The surface this nanobody covers on its target, an NTP transferase domain-containing protein from the Rhizobium/Agrobacterium group, combines an exposed strand, neighbouring helices and an arginine-rich stretch. Every structure here is predicted, and every verdict on binding is computed from those structures rather than measured.

Target: GLQHFRDHPSGASHMLTAPSDSPFFPDDLASKLLDHLPDENTIVIAASKGQVHPVFALWPLALVEDLENWLAEDDNRRIRSFLARHPTIGVSFPPVESATSSIDPFFNINTPEELSQAQTFLKSLTP

Starting nanobody: QVQLQESGGGLVQPGGSLRLSCAASGDTSFIDAVGWYRQAPGHQRELVAVKEIGGSPEYTESVKGRFTISRDNARKMVYLQMNSLKPEDTAVYYCNAETQPVRGEIIILSAYWGQGTQVTVSS

Structure prediction before any mutation:
């Protein structure tokens, strides 16, 4: 599930969020989102395959208190309403590649089958 | 730009029905999702129903089984059928459309809103 992170450096205007159940999220998540940051008031969300992933995002510090309230309710429909009220962009990330396969960088593990899939991909990275 | 215009609101008794309509115009080719929100006095605007292109409708819990969102792509219309209305459904209802055009690595998320239509369920 979603976990709260302690604050990370974001240039003093934003907080980065990312859940702990996505083992392949990009090493350059923070830097790439920051590179595309247009101003201090815009939410910047990671995306892959044309889909945004709001749990991987830079949030304006001015919104953090309201965001914490929305996240505590654990209601994905409410996060859509939150995003619709604020300037928001998505930043696309490529798949994670090995010589033989690829996986979505925002793949998360919720089932034994997904854990097995992740372990199989990890083995393909260490031939 | 997308323009949205709601109609069909009004006064209805508890247990009654209303059908809200939303006409979309402008550059509708980039619409990725349509929805209905509502705002009661003293509350923030809340999601009621949403339908992504190619997806199943989703509803807030308090309206499940009573409200149905539908879309007529040929006519550029979005509908909300509201059955078994209750006094707590009283609100201004807003049609919403979301677009996600892509420019390189950037997805621009834009939301468009109608002016709202009042629904009043008298007790």
């Amino acid at each position: 599930g979603l976990q709260h992170f302690r604050d990370h450096p974001s240039g003093a205007s934003h907080m980065l969020t990312a859940p702990s159940d996505s083992p392949f999220f990009p090493d350059d998540l923070a830097s790439k989102l920051l590179d595309h940051l247009p101003d201090e008031n815009t939410i910047v969300i990671a995306a892959s395959k044309g889909q945004v992933h709001p749990v991987f995002a830079l949030w304006p510090l001015a919104l953090v208190e309201d965001l914490e309230n929305w996240l505590a309710e654990d209601d994905n429909r409410r996060i859509r309403s939150f995003l619709a009220r604020h300037p928001t962009i998505g930043v696309s990330f490529p798949p994670v590649e090995s010589a033989t396969s690829s996986i979505d960088p925002f793949f998360n593990i919720n089932t034994p089958e997904e854990l097995s899939q992740a372990q199989t991909f990890l083995k393909s990275l260490t031939p | 730009q997308v323009q949205l215009q709601e109609s069909g609101g009004g006064l209805v008794q508890p247990g009654g029905s209303l059908r809200l309509s939303c006409a979309a115009s402008g550059d509708t080719s980039f619409i990725d999702a349509v929805g209905w929100y509502r705002q009661a006095p003293g509350h923030q605007r809340e999601l009621v129903a949403v339908k992504e292109i190619g997806g199943s409708p989703e509803y807030t819990e308090s309206v499940k089984g009573r409200f149905t969102i539908s879309r007529d792509n040929a006519r550029k219309m979005v509908y909300l059928q509201m059955n078994s209305l209750k006094p707590e459904d009283t609100a201004v209802y807003y049609c919403n459309a979301e677009t996600q055009p892509v420019r390189g690595e950037i997805i621009i998320l834009s939301a468009y809103w109608g002016q709202g239509t009042q629904v009043t369920v008298s007790s």

Numbering is sequential along each chain. At the start, the binder's CDR3 lies along the target's strand from Thr88 to Ser92, while binder Glu52 and Glu98 pair with target Arg80. Each trial edits the best binder so far, called the reference.

What do Tyr59Phe in CDR2 and Glu105Phe and Leu109Thr in CDR3 do together? They make binding much less likely, by the model, which finds no reliable pose. In the reference, Tyr59's backbone bonds to target Arg77, Glu105 pairs with target Lys32, and Leu109 rests on target Val52, Thr88 and Ile89. Losing the charge or the hydrophobic bulk could matter, but the edits cannot be separated.

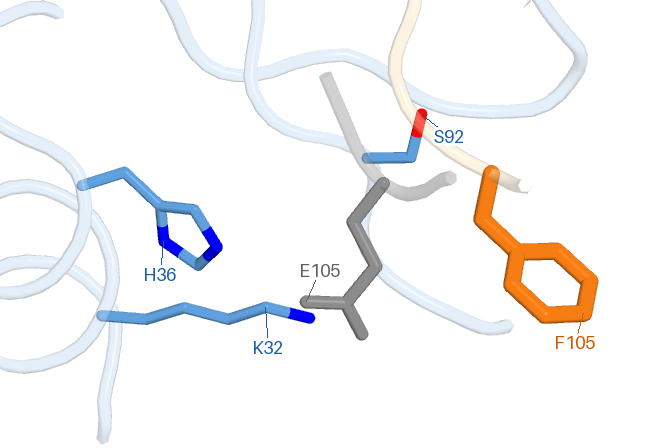
Glu105Phe laid onto the earlier pose near target Lys32, His36 and Ser92, with the old side chain gray, the new one orange and target residues blue. Each close-up shows one of several predicted models, with close polar atoms joined by dashes; some don't hold up in repeat predictions, and the text doesn't count them.

How do Pro101Thr and Ser110Gly, both in CDR3, fare? The model finds binding more likely, and this becomes the reference. Neither old residue has a steady contact, and Gly110 only grazes target Arg80. However, binder Asp32 gains a salt bridge to Arg80 and binder Gln100 bonds to target Gly50's backbone, although Leu109 loses some hold on the strand. A more flexible loop may allow this rearrangement.

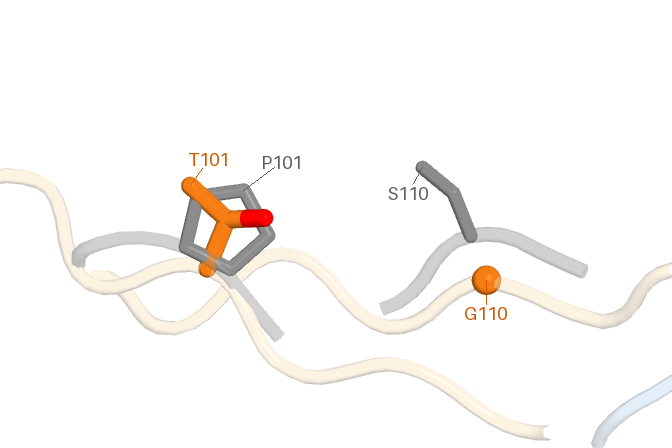
Ser110Gly and Pro101Thr, with no target residue close enough to draw.

What happens with Asp32Glu in CDR1? Binding becomes less likely, by the model. The charge is unchanged, yet the salt bridge to target Arg80 disappears. The pose shifts, and binder Val50 and Glu52, which contact target Arg78 in this reference, move to Arg80. Side-chain length seems to matter here.

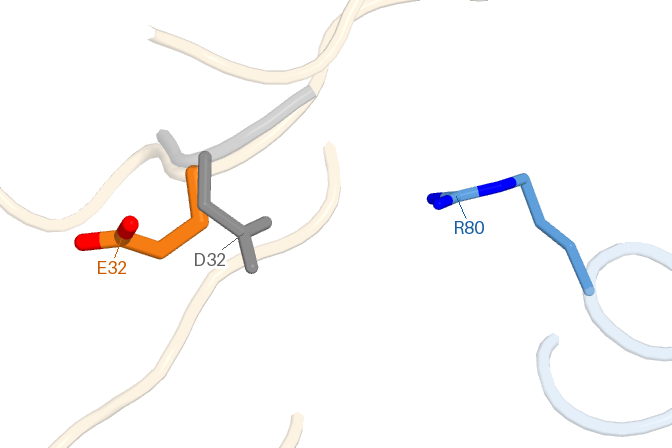
Asp32Glu beside target Arg80.

And Asp32Tyr at the same position? The model rates it less likely to bind. Tyrosine trades the Arg80 salt bridge for a hydrogen bond to target Gln51, and binder Val50 and Glu52 again leave Arg78. Both longer side chains appear to displace the binder.

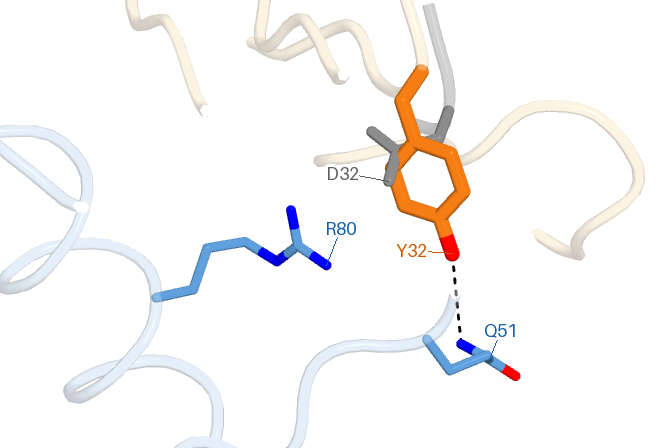
Asp32Tyr near target Gln51 and Arg80.

What follows from Glu52Tyr in CDR2 with Ile106Phe and Ile107Leu in CDR3? Predicted binding is far less likely, with no dependable pose. The edits remove the acid paired with target Arg78 and reshape the side chains lying on target His36 and Ile89 (Ile106) and Gly50, Val52 and Gly90 (Ile107). Any of these could be responsible.

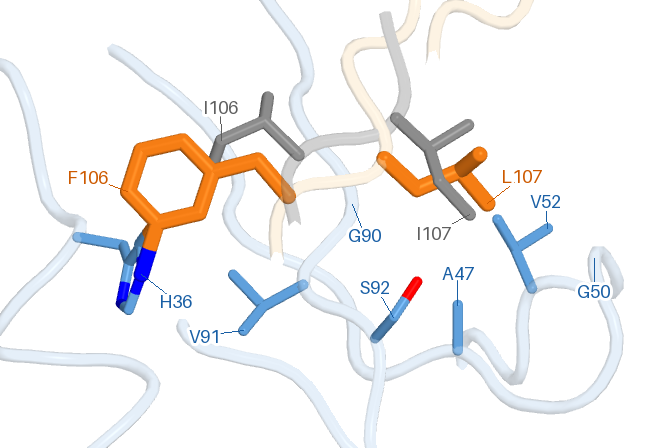
Ile107Leu and Ile106Phe near target His36, Val52 and Gly90.

How does Gln100Asn affect CDR3? By the model, this variant is less likely to bind. The shorter amide loses the bond to target Gly50's backbone and finds no steady partner. The pose shifts, breaking binder Asp32's salt bridge to Arg80 and Glu52's to Arg78. In this loop arrangement, asparagine may fall short.

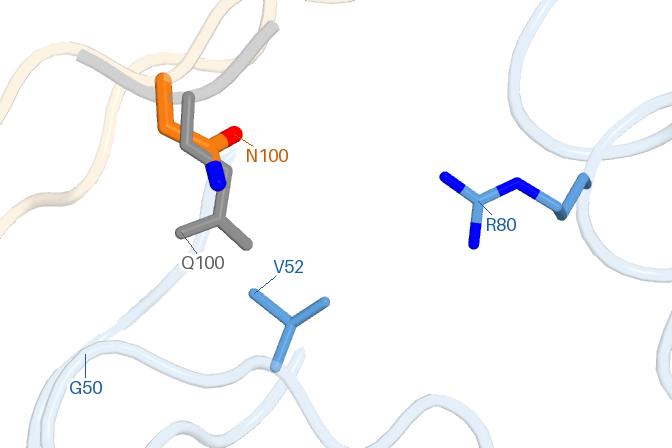
Gln100Asn near target Gly50, Val52 and Arg80.

What about Glu52Gln with Ile107Val? The modelled chance of binding falls. Neutral Gln52 gives up the salt bridge to target Arg78 and merely brushes Arg80. The smaller Val107 keeps its backbone bond to target Gly90 but no longer touches Gly50 or Val52. Both losses are plausible causes.

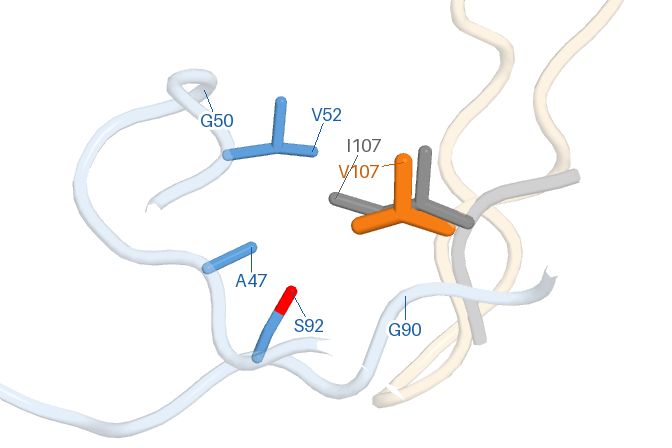
Ile107Val near target Gly50, Val52 and Gly90.

What does Leu109Phe do against the strand? It leaves the binder less likely to bind, by the model. Phenylalanine keeps target Val52 and Thr88, adding contact with Ile89 and a backbone bond to Thr88. But the pose shifts: binder Asp32 loses Arg80, and Gln100 and Ile107 lose target Gly50. The ring's local gains seem to cost more elsewhere.

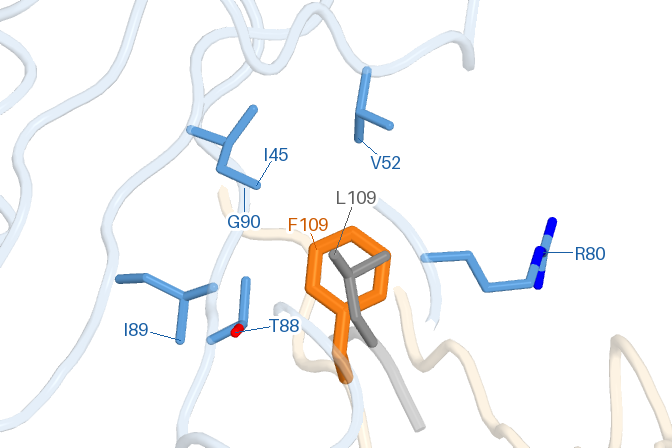
Leu109Phe near target Val52, Thr88 and Ile89.

How do Thr28Ile in CDR1, Ser56Gly in CDR2 and Ala111Asp in CDR3 fare together? Binding is more likely, by the model, and all three are carried forward. Positions 28 and 56 have no steady contact before or after, and Asp111 rests on target Ala84 as alanine does. Elsewhere, binder Thr99's backbone gains a bond to Arg80, Ile107 reaches target Ala47, and Gln100 switches from target Gly50's backbone to Val52's. Binder Glu98 loses its Arg80 salt bridge. These contacts do not reveal which edit helps.

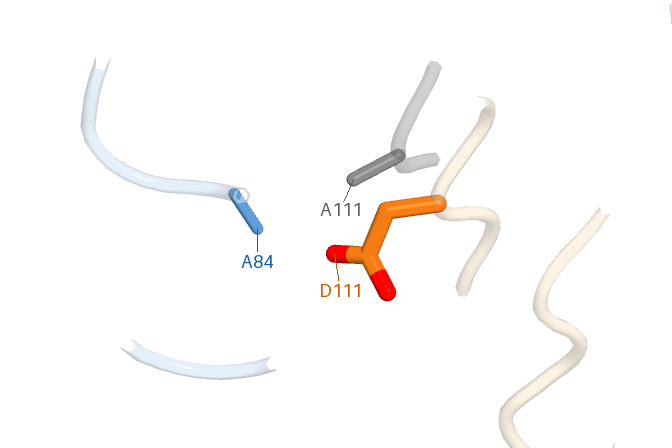
Ala111Asp beside target Ala84.

What comes of Asp32Val with Gln100Gly? The model judges binding much less likely. Val32 replaces the salt bridge with nonpolar contact against target Val52 and Arg80, while Gly100 loses the hydrogen bonds to target Gln51 and Val52. The pose shifts, suggesting that these polar side chains help position the loops.

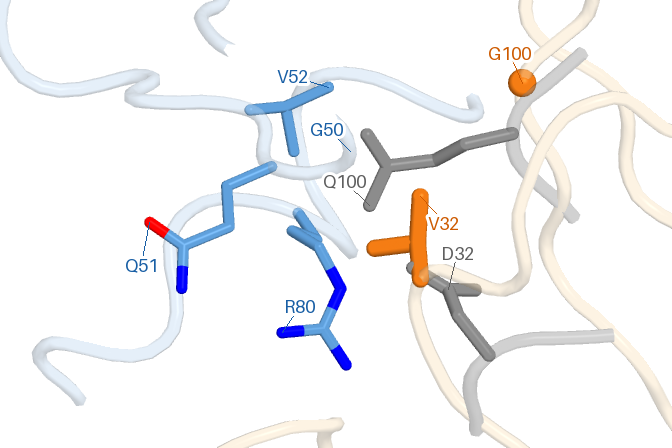
Gln100Gly and Asp32Val near target Gln51, Val52 and Arg80.

And Asp32Tyr combined with Glu98Tyr and Gly104Leu in CDR3? This design is far less likely to bind, by the model, and has no trustworthy pose. It removes the acids paired with target Arg80 and Arg78 and adds bulk where Gly104 skims target Ser92. Lost charge complementarity is a reasonable, unproven explanation.

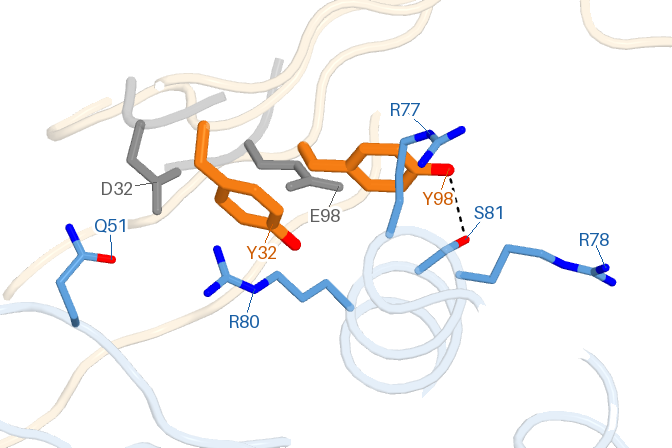
Glu98Tyr and Asp32Tyr near target Gln51, Arg78 and Arg80.

What do Glu105Asp and Ile107Leu do as a pair? They lower the predicted likelihood of binding. Asp105 keeps the salt bridge to target Lys32 and the backbone pairing with Ser92, but loses the bond to His36 and a further bond to Ser92. Leu107 stays on target Ala47 and Gly90 but leaves Val52. Similar chemistry apparently does not ensure a similar fit.

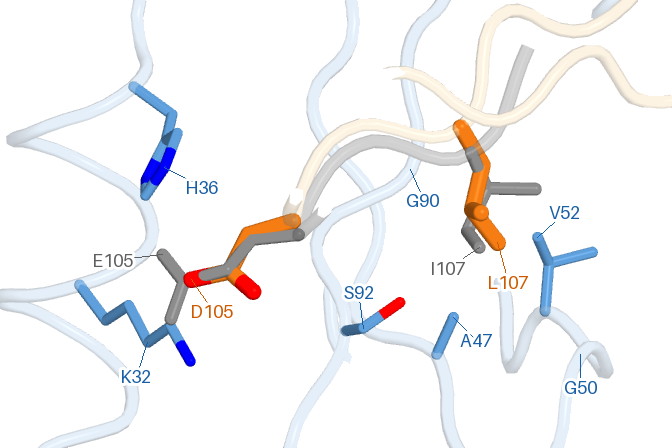
Ile107Leu and Glu105Asp near target Lys32, His36, Val52 and Ser92.

How does the binder respond to Asp32Glu, Glu52Asp and Glu105Gln? Its modelled chance of binding drops steeply, and no convincing pose emerges. The original acids pair with target Arg80, Arg78 and Lys32, respectively. Changing the length of the first two and neutralising the third may disrupt all those pairings.

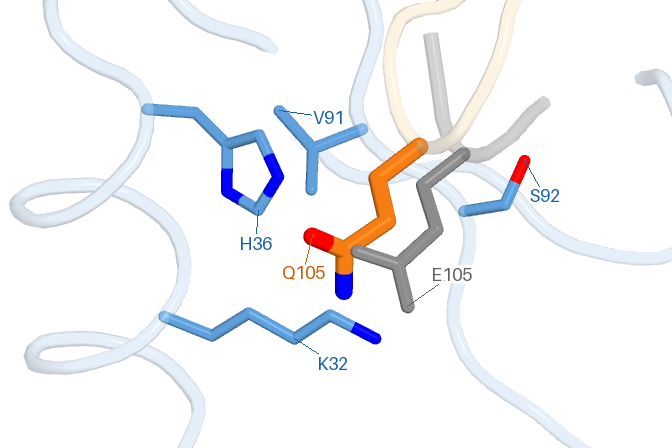
Glu105Gln laid onto the earlier pose near target Lys32, His36 and Ser92.

What does Glu105Asp do alone? Binding is much less likely, by the model. Asp105 retains only the backbone pairing with target Ser92, losing Lys32 and His36. Glutamate's extra length probably lets it reach both while the backbone stays in place. The penalty is larger than with Leu107 present, where the Lys32 salt bridge survives.

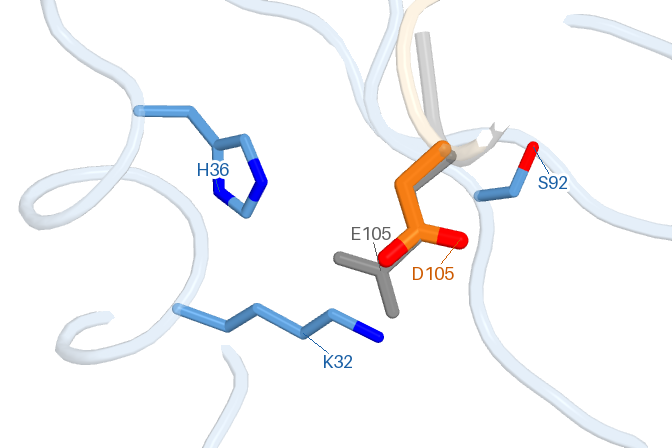
Glu105Asp near target Lys32, His36 and Ser92.

What does Gln100Asn do in the present reference? The model finds it more likely to bind, and the edit is kept. Asn100 exchanges contacts with target Gln51 and Val52 for hydrogen bonds to Gly50's backbone and Arg80, while binder Asp32 loses its salt bridge. The same edit is unfavorable before Ile28, Gly56 and Asp111 arrive, so those changes presumably place the shorter amide within reach of partners.

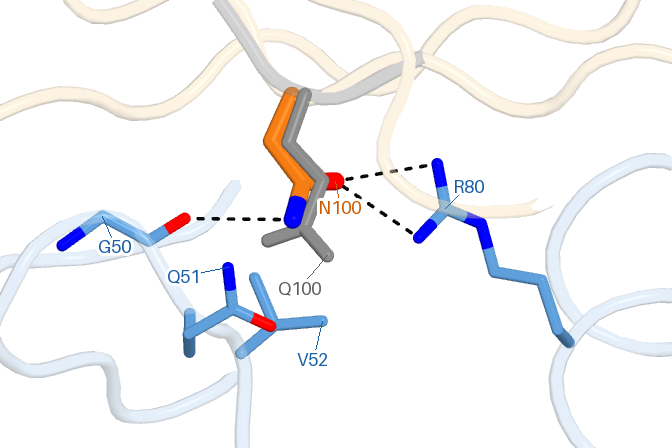
Gln100Asn near target Gly50, Gln51, Val52 and Arg80.

What happens with Leu109Asp and Gly110Thr? Predicted binding becomes far less likely. Leu109 now lies against target Arg80, and Asp109 does too, without forming a salt bridge. Thr110 loses glycine's backbone bond to Arg80, the pose shifts, and binder Asn100 lets go of target Gly50. This spot may need a hydrophobic side chain, glycine's flexibility, or both.

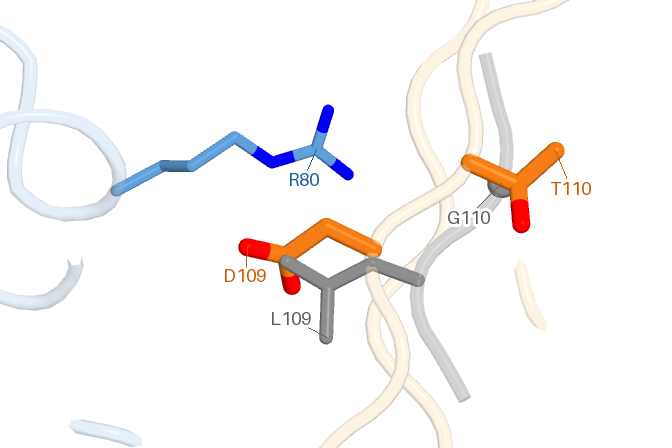
Leu109Asp and Gly110Thr near target Arg80, with the old binder laid onto the new pose.

The best design carries Thr28Ile, Ser56Gly, Gln100Asn, Pro101Thr, Ser110Gly and Ala111Asp. By the model, it is far more likely to bind than the start, and its interface is confidently predicted.

Final nanobody: QVQLQESGGGLVQPGGSLRLSCAASGDISFIDAVGWYRQAPGHQRELVAVKEIGGGPEYTESVKGRFTISRDNARKMVYLQMNSLKPEDTAVYYCNAETNTVRGEIIILGDYWGQGTQVTVSS

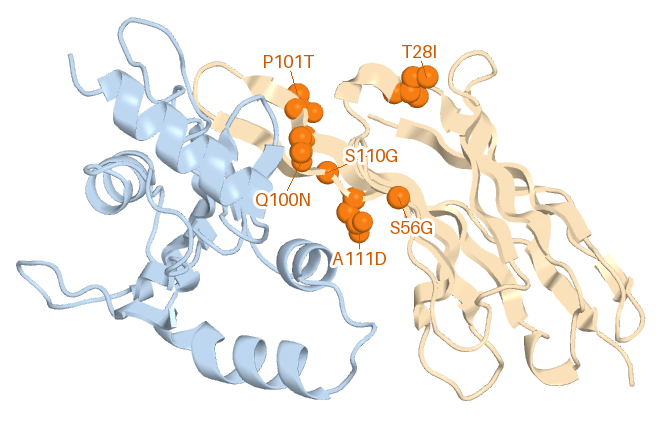
The final complex, with the target pale blue, the binder pale orange and side chains that differ from the start as orange spheres.

The predictions favor a CDR3 that pairs its backbone with target Gly90 and Ser92. Along that strand, they favor a long acid at binder position 105 for target Lys32 and His36, and isoleucines at 106 and 107 to cover target Ile89, Ala47 and Val52.

Around the arginines, they favor binder Glu52 and Glu98 facing target Arg78, with Arg80 held by Leu109, the backbones of Thr99 and Gly110, and an amide at 100 whose best length depends on the surrounding loops. Binder position 32 does best as aspartate, which ends up bonded to target Gln51.

The predictions argue against shortening Glu105, enlarging Asp32 or Leu109, and combinations that strip away the acids. Even a conservative swap, or one that adds local contacts, can be unfavorable when it moves the rest of the binder.